# Fitting an antibody to a phosphopantetheine-binding protein

How does an antibody grip a surface where acidic side chains, greasy patches and exposed backbone lie side by side? This site on a phosphopantetheine-binding protein poses that problem across helices and loops: covering nonpolar surface also risks stripping water from polar groups.

Target sequence: MNSPWDPRFEALMRAALRLLEPDEPLLPDLPTTDYGLDSLAMVELLLGIEETYGIWIPDDVVEPGLFATPEMLWNTVAELCGSDSSSMT

Starting antibody Fv: VH: EVQLVQSGAEVKKPGASVKVSCKASGYTFTKHYHHWVRQAPGQGLEWIGGIYPGDGVTKYRQKFQGRVTMTADTSTSTVYMELSSLRSEDTAVYYCARLSSLGSGGYISTVLDVWGQGTLVTVSS VL: DVQVTQSPSSLSASVGDRVTITCRSSQSSPFVDSDSLLSWYLHKPGKAPQLLIYEASTRASGVPDRFSGSGSGTDFTLTISSLQPEDFATYYCMQMWSGIPTFGQGTKVEIK

Computed backbone of the complex, before any changes:
Amino acid sequence: MNSPWDPRFEALMRAALRLLEPDEPLLPDLPTTDYGLDSLAMVELLLGIEETYGIWIPDDVVEPGLFATPEMLWNTVAELCGSDSSSMT
Amino acid sequence: EVQLVQSGAEVKKPGASVKVSCKASGYTFTKHYHHWVRQAPGQGLEWIGGIYPGDGVTKYRQKFQGRVTMTADTSTSTVYMELSSLRSEDTAVYYCARLSSLGSGGYISTVLDVWGQGTLVTVSS
Amino acid sequence: DVQVTQSPSSLSASVGDRVTITCRSSQSSPFVDSDSLLSWYLHKPGKAPQLLIYEASTRASGVPDRFSGSGSGTDFTLTISSLQPEDFATYYCMQMWSGIPTFGQGTKVEIK
Repeated sequence: MNSPWDPRFEALMRAALRLLEPDEPLLPDLPTTDYGLDSLAMVELLLGIEETYGIWIPDDVVEPGLFATPEMLWNTVAELCGSDSSSMT
Repeated sequence: EVQLVQSGAEVKKPGASVKVSCKASGYTFTKHYHHWVRQAPGQGLEWIGGIYPGDGVTKYRQKFQGRVTMTADTSTSTVYMELSSLRSEDTAVYYCARLSSLGSGGYISTVLDVWGQGTLVTVSS
Repeated sequence: DVQVTQSPSSLSASVGDRVTITCRSSQSSPFVDSDSLLSWYLHKPGKAPQLLIYEASTRASGVPDRFSGSGSGTDFTLTISSLQPEDFATYYCMQMWSGIPTFGQGTKVEIK
């Protein structure tokens, strides 16, 4: 309930982290590789993010360590969606 | 203030090309996707494509693939759309629009929140 | 390919009428909150399109409360509770899917 991110992002992360138990908290600093995030899961996670948030993720944004923790990935997703300059029309 | 200002109306012959500009101000240009949408007479809104100015990566609707090129100039905060091999059915008002996120309660909704005023492109013999 | 279908394509109404416009998407997201990517736009001749509703039901800033949105999954509705003279316009729903904005065909609202 006190997730720093959108519940849809939580669902995407849990689907990609096969070693994370359903009742285990998805911590912002969780080391994703220890919980089963491999290269195939990373691709599937990115495709799910693009579908969910209506963006395409640019190659140059995929930096070293982007997937290292859930909060690093989430912060990038939020930035790509334009959240740092959001406006109400 | 956040705004998008487009170049003026164009009249072209079939087979020519047109390049429409859209200048952004009042926000971090490189951190927003920008989209181009057109409306032909008597028709609805039709998406053409989009660009992320941060890296210049584009995505185009399949029907325009091969005829459209979108570019961004970060030094002037301007996006461009060039449409080649023009046909009479390309006569339309062309709009640029900014993608932004809106939302509350931990949700993100991506929308086209700021639009340019539109550019009429007329293709006639 | 996602298809977004609006109905009706046009309607005539009097000032003060309740107006309802529907929007149907050919696909729904596998996630419960996919509705957050559906938005409604107003377009008047000679003007840029204007965002009215986002997250299917949330009014954008400055939008009068006579405009409301509802729906989920694949079926969405825009309602104008009491039509005003300035509401003559074409209304579009838009669904964002993998970075592709897809608009409905539009609904032209005309005064009777």

All structures and outcomes here are computed, and none is measured. Antibody residues carry HC or LC for heavy or light chain, while unmarked residues belong to the target. Numbering runs sequentially along each chain. The starting antibody is the current lead until a design outranks it.

## HC H35A and HC K59M

If I introduce HC H35A and HC K59M, does predicted binding go down? Yes, sharply. HC His35 and HC Lys59 both rest against Trp56, and the variant has no reliable pose. Disturbing the indole's surroundings is a plausible cause, though either substitution could be responsible.

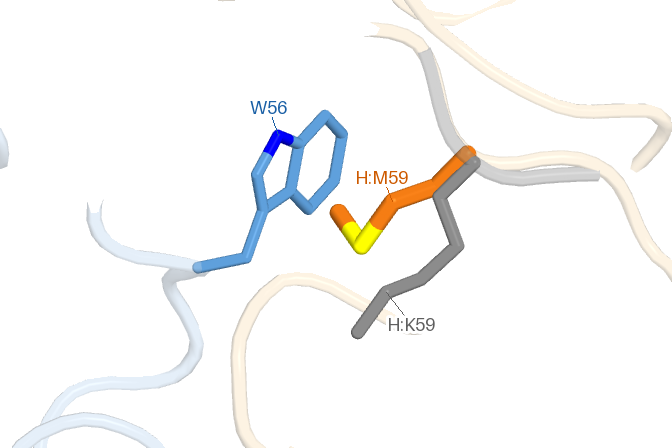
HC K59M, overlaid on the earlier pose beside Trp56, with the old side chain gray, the new orange and the target blue. Throughout, dashed lines are the polar contacts of just the one model drawn; the text goes by what most predictions agree on, which may be fewer bonds.

## HC L102Y and LC P30A

Where would you sort HC L102Y with LC P30A: stronger, weaker or no change? Essentially no change is predicted. HC Leu102 has no steady partner and tyrosine only grazes Ser86, while LC position 30 brushes Glu51 either way. Both seem peripheral, and neither substitution is kept.

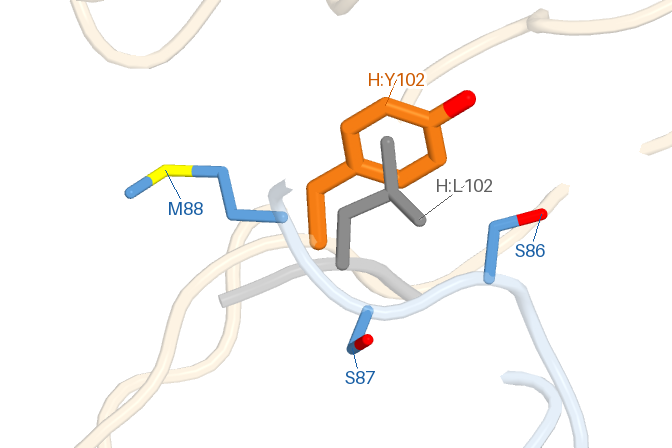
HC L102Y with Ser86, Ser87 and Met88.

## HC L102V

Is the HC L102V variant going to bind worse? No, about equally, by prediction. Neither leucine nor valine holds a steady contact, again suggesting a tolerant position. The current lead stays.

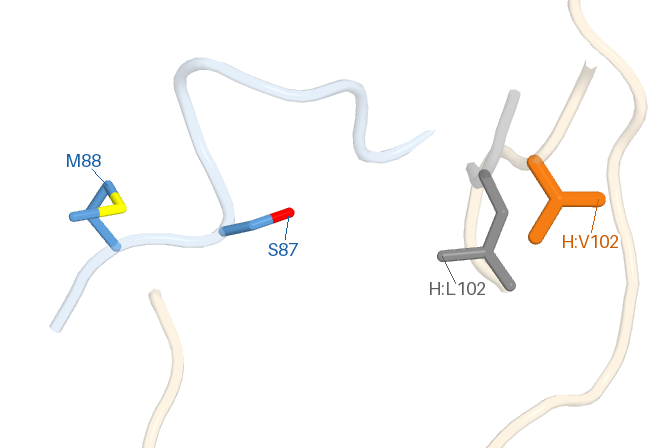
HC L102V with Ser87 and Met88.

## HC H32Y and HC Y33Q

Do HC H32Y and HC Y33Q make binding less effective? Yes, predicted binding weakens. HC His32 lies against Gly82, while HC Tyr33 covers Ile55, Trp56 and Leu80 and hydrogen-bonds to the Trp56 backbone. Glutamine probably cannot replace that broad ring, but the new pose is uncertain and neither substitution is isolated.

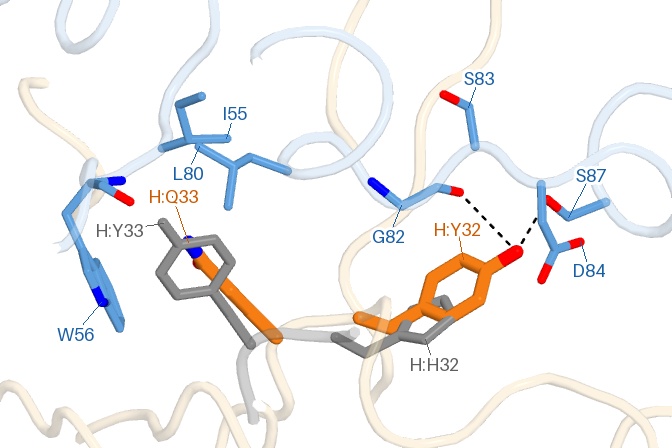
HC Y33Q and HC H32Y with Ile55, Trp56, Leu80, Gly82, Ser83, Asp84 and Ser87.

## HC G50V and HC L99N

So if I introduce HC G50V and HC L99N, does modelled binding drop? Yes, steeply. HC Gly50 just reaches Trp56, and HC Leu99 skims Gly54 and Ile55. Valine may crowd the site, or asparagine may bury an unpaired amide; no dependable pose settles it.

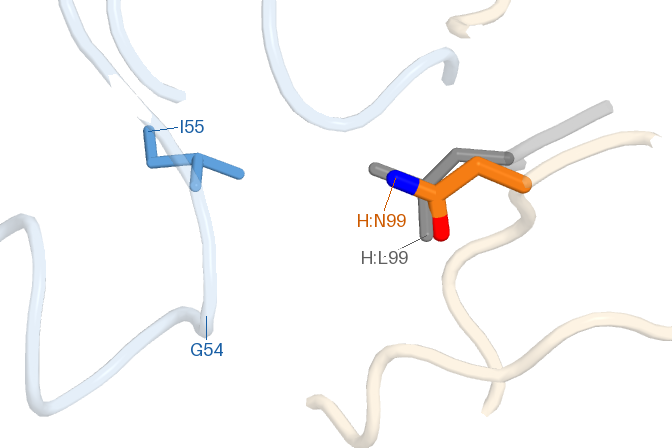
HC L99N with Gly54 and Ile55.

## HC S100M and LC L37V

Which bin takes HC S100M with LC L37V: stronger, weaker or unchanged? Weaker, the prediction says. HC Ser100 grazes Cys81, and LC Leu37 leans on Tyr53. The variant cannot be placed reliably, but methionine may be too bulky or valine too short.

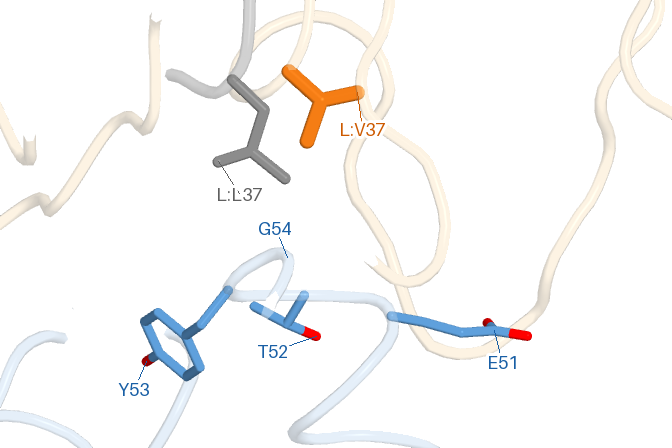
LC L37V with Glu51, Thr52, Tyr53 and Gly54.

## HC Y33V and LC S98H

Will HC Y33V with LC S98H bind worse? Yes, it is expected to bind far worse. Valine lacks the ring and hydroxyl of HC Tyr33, while histidine adds bulk where LC Ser98 skirts Glu50, Glu51, Gly54 and Ile55. Either could matter, and the new contacts are unresolved.

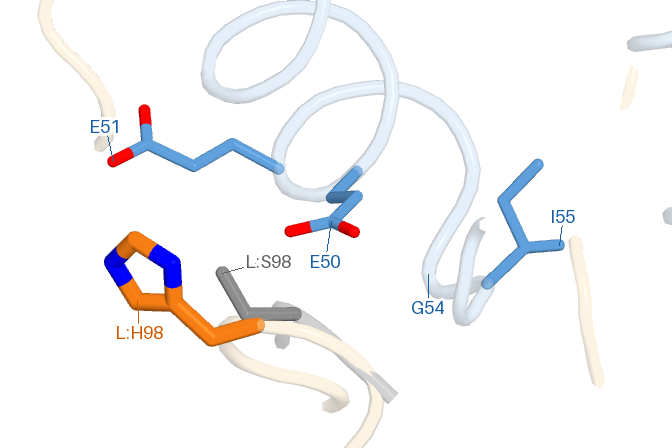
LC S98H with Glu50, Glu51, Gly54 and Ile55.

## HC K59W and LC Y54V

Do HC K59W and LC Y54V render the antibody less effective? Yes, predicted binding falls heavily. No trustworthy pose emerges. Tryptophan may not fit where the flexible HC Lys59 meets Trp56. LC Tyr54, a framework residue without steady target contact, might instead matter by supporting the loops.

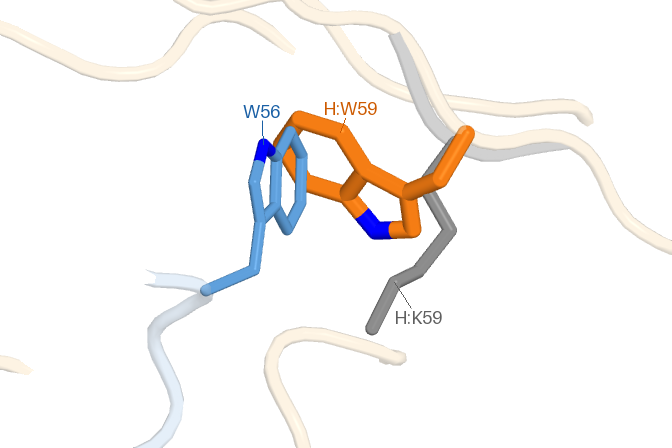
HC K59W, overlaid on the earlier pose beside Trp56.

## HC D55S and LC D35P

If I introduce HC D55S and LC D35P, does predicted binding go down? No, it goes up. HC Asp55 presses against Pro58 and the similarly charged Asp60. Neutral serine only brushes them, plausibly easing repulsion.

LC Asp35 has no steady contact, whereas proline grazes Arg8. Elsewhere, HC Val57 gains contact with Pro58 and HC Leu99 with Cys81, while LC Ser36 loses its hydrogen bond to Arg8. The credit cannot be divided, and both substitutions enter the current lead.

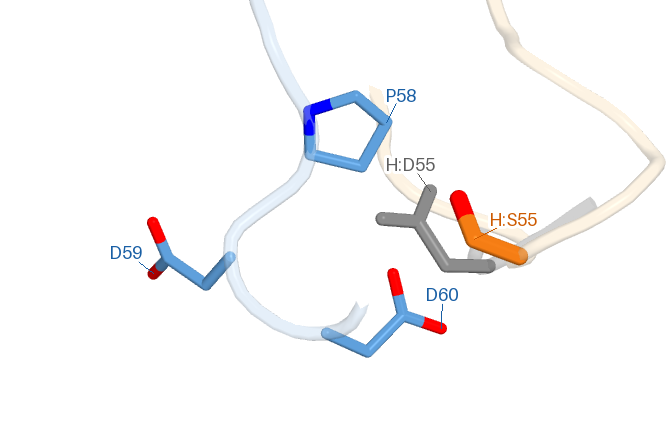
HC D55S with Pro58, Asp59 and Asp60.

## HC Y52F and HC S100L

Is HC Y52F with HC S100L stronger, weaker or no different? Much weaker, as computed. Without its hydroxyl, HC position 52 keeps Leu80 but loses Pro58. At HC position 100, light contact with Cys81 and Gly82 gives way to packing against Ser83 and Asp84. HC Lys31 and HC Leu99 lose their packing on Glu79 and Cys81, respectively, so the added bulk may displace neighbors.

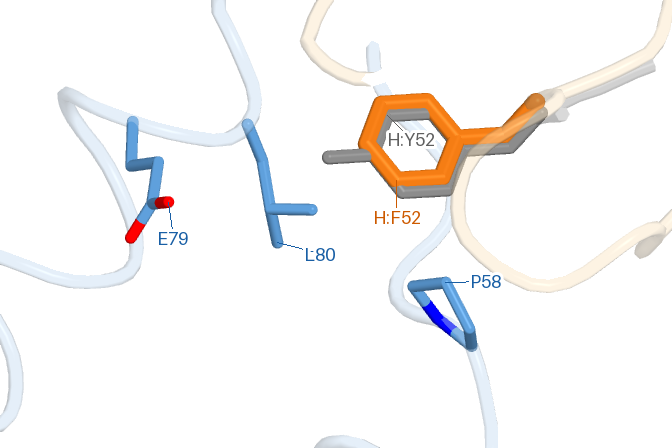
HC Y52F with Pro58, Glu79 and Leu80.

## LC M96L

Is the LC M96L variant going to bind worse? No, it is predicted to bind better. Both side chains sit against Gly54, and HC Leu99 loses its packing on Cys81, so the contacts do not explain the gain. Leucine, being less flexible, may cost less to hold still. It joins the current lead.

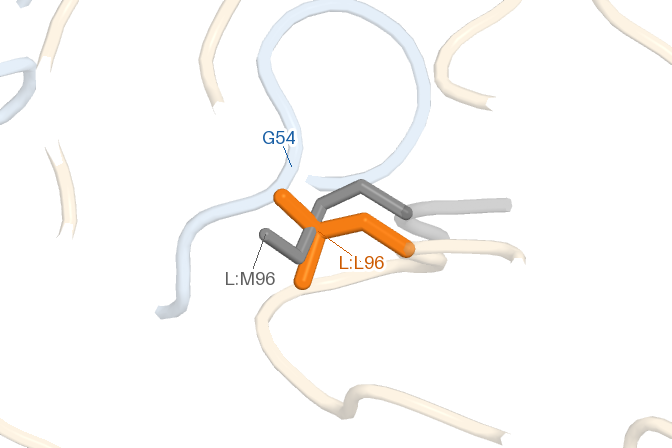
LC M96L with Gly54.

## HC I108Q and LC G99M

Do HC I108Q and LC G99M make modelled binding less effective? Yes, far less. HC Ile108 nestles among Tyr53, Trp74, Ala78 and Cys81, and LC Gly99 hydrogen-bonds to Gly54, backbone to backbone. The variant finds no convincing pose. A polar amide may suit that greasy patch poorly, or methionine may obstruct the backbone's approach.

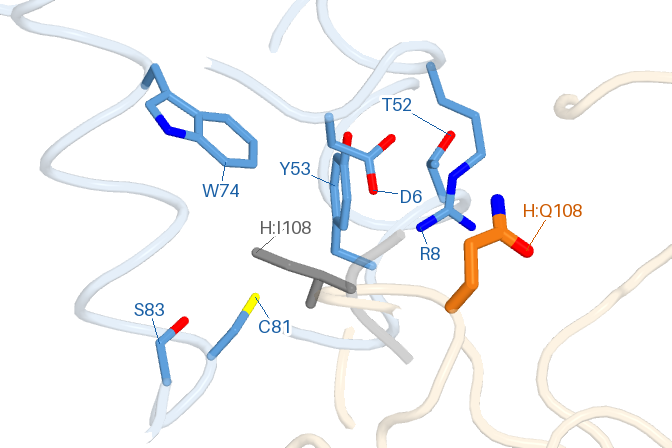
HC I108Q, overlaid on the earlier pose with Asp6, Arg8, Thr52, Tyr53, Trp74, Cys81 and Ser83.

## HC H32Y and HC I108Y

So if I introduce HC H32Y and HC I108Y, does expected binding fall? Yes, greatly. HC position 32 still meets Gly82. HC Tyr108 retains backbone hydrogen bonds to Asp6 and Arg8 and packing on Tyr53 and Trp74, but loses Ala78 and Cys81. LC Phe31 also loses Ala11. The ring probably fits less well than isoleucine, although HC H32Y, present in an earlier losing design too, may contribute.

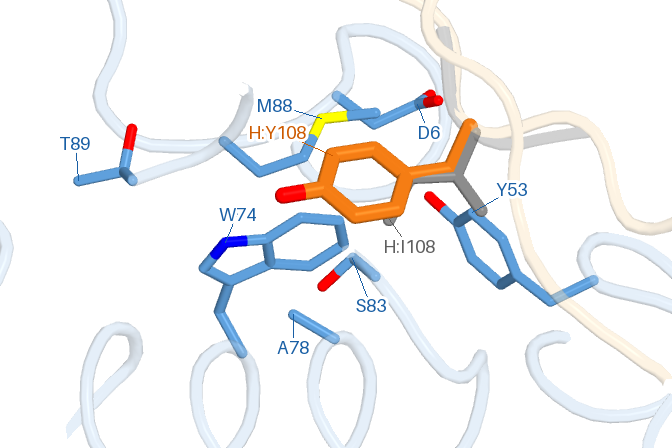
HC I108Y with Asp6, Tyr53, Trp74, Ala78, Ser83, Met88 and Thr89.

## HC T110I

Where does HC T110I belong: stronger, weaker or no change? Far weaker, by prediction. HC Thr110 touches Cys81 and hydrogen-bonds to the Tyr53 backbone. Isoleucine packs against both but has no hydroxyl, suggesting that extra nonpolar contact cannot repay the lost bond.

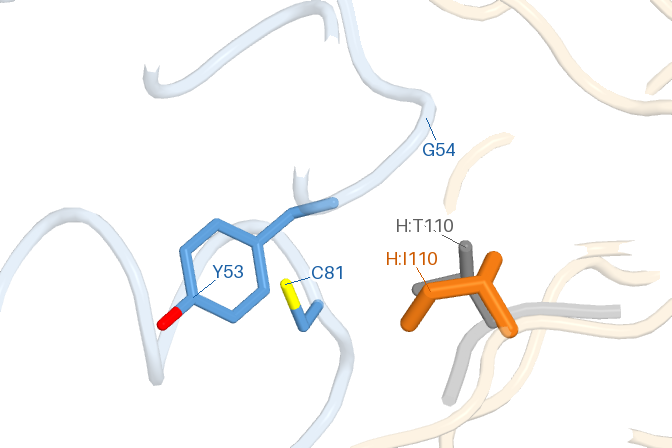
HC T110I with Tyr53, Gly54 and Cys81.

## HC V57G and LC F31I

Will HC V57G with LC F31I bind worse? No, predicted binding improves. HC Val57 rests on Pro58, whereas glycine only skims it and Trp56. LC Ile31 keeps phenylalanine's contacts with Arg8, Ala11 and Leu12 but gives up Thr52, and LC Pro30 settles against Glu51 and Thr52. Smaller side chains may let the loops seat better, even though HC His35 loses its packing on Trp56. Both substitutions are kept, their separate effects unknown.

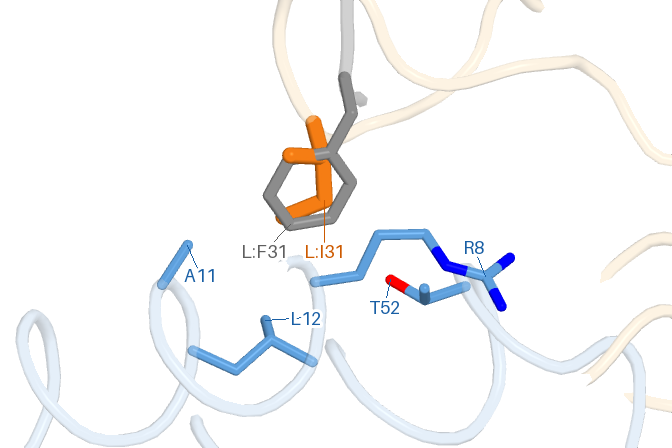
LC F31I with Arg8, Ala11, Leu12 and Thr52.

## HC D55S and V57G with LC F31I, D35P and M96L

Together these substitutions give the best design of the series, predicted to bind far better than the start, with a confidently modelled interface.

Its sequence: VH: EVQLVQSGAEVKKPGASVKVSCKASGYTFTKHYHHWVRQAPGQGLEWIGGIYPGSGGTKYRQKFQGRVTMTADTSTSTVYMELSSLRSEDTAVYYCARLSSLGSGGYISTVLDVWGQGTLVTVSS VL: DVQVTQSPSSLSASVGDRVTITCRSSQSSPIVDSPSLLSWYLHKPGKAPQLLIYEASTRASGVPDRFSGSGSGTDFTLTISSLQPEDFATYYCMQLWSGIPTFGQGTKVEIK

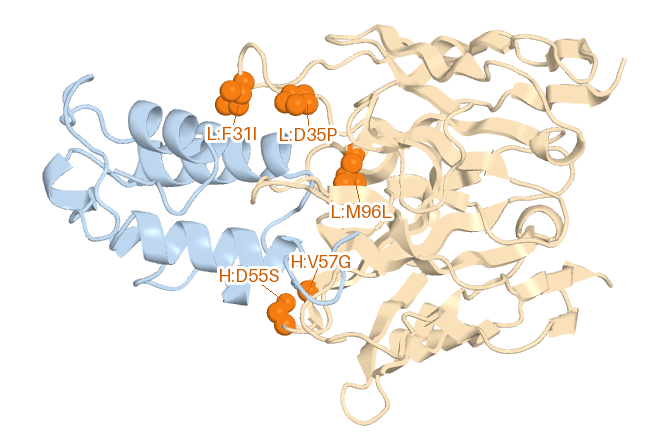
The final complex, with the target pale blue, the antibody pale orange and side chains that differ from the start as orange spheres.

## What this target wants

The predictions favor fitted nonpolar contacts combined with hydrogen bonds to the target's backbone. Aromatic HC Tyr33 and HC Tyr52 cover the Ile55, Trp56, Pro58 and Leu80 surface, with slender HC Lys59 alongside. Branched, aliphatic HC Ile108 fills the patch around Tyr53 and Trp74, flanked by LC Leu37. HC Tyr33, HC Ser101, HC Thr110, LC Ser98 and LC Gly99 bond to the backbone, and the case for a hydroxyl at HC position 110 is the most direct.

They also favor leucine at LC position 96 and, on evidence from pairs, neutral HC Ser55 with LC Pro35, and compact HC Gly57 with LC Ile31. They argue against placing an acid beside Asp60, adding bulk at HC position 100, making HC position 108 polar or aromatic, and trading a hydrogen bond to the Tyr53 backbone for more grease.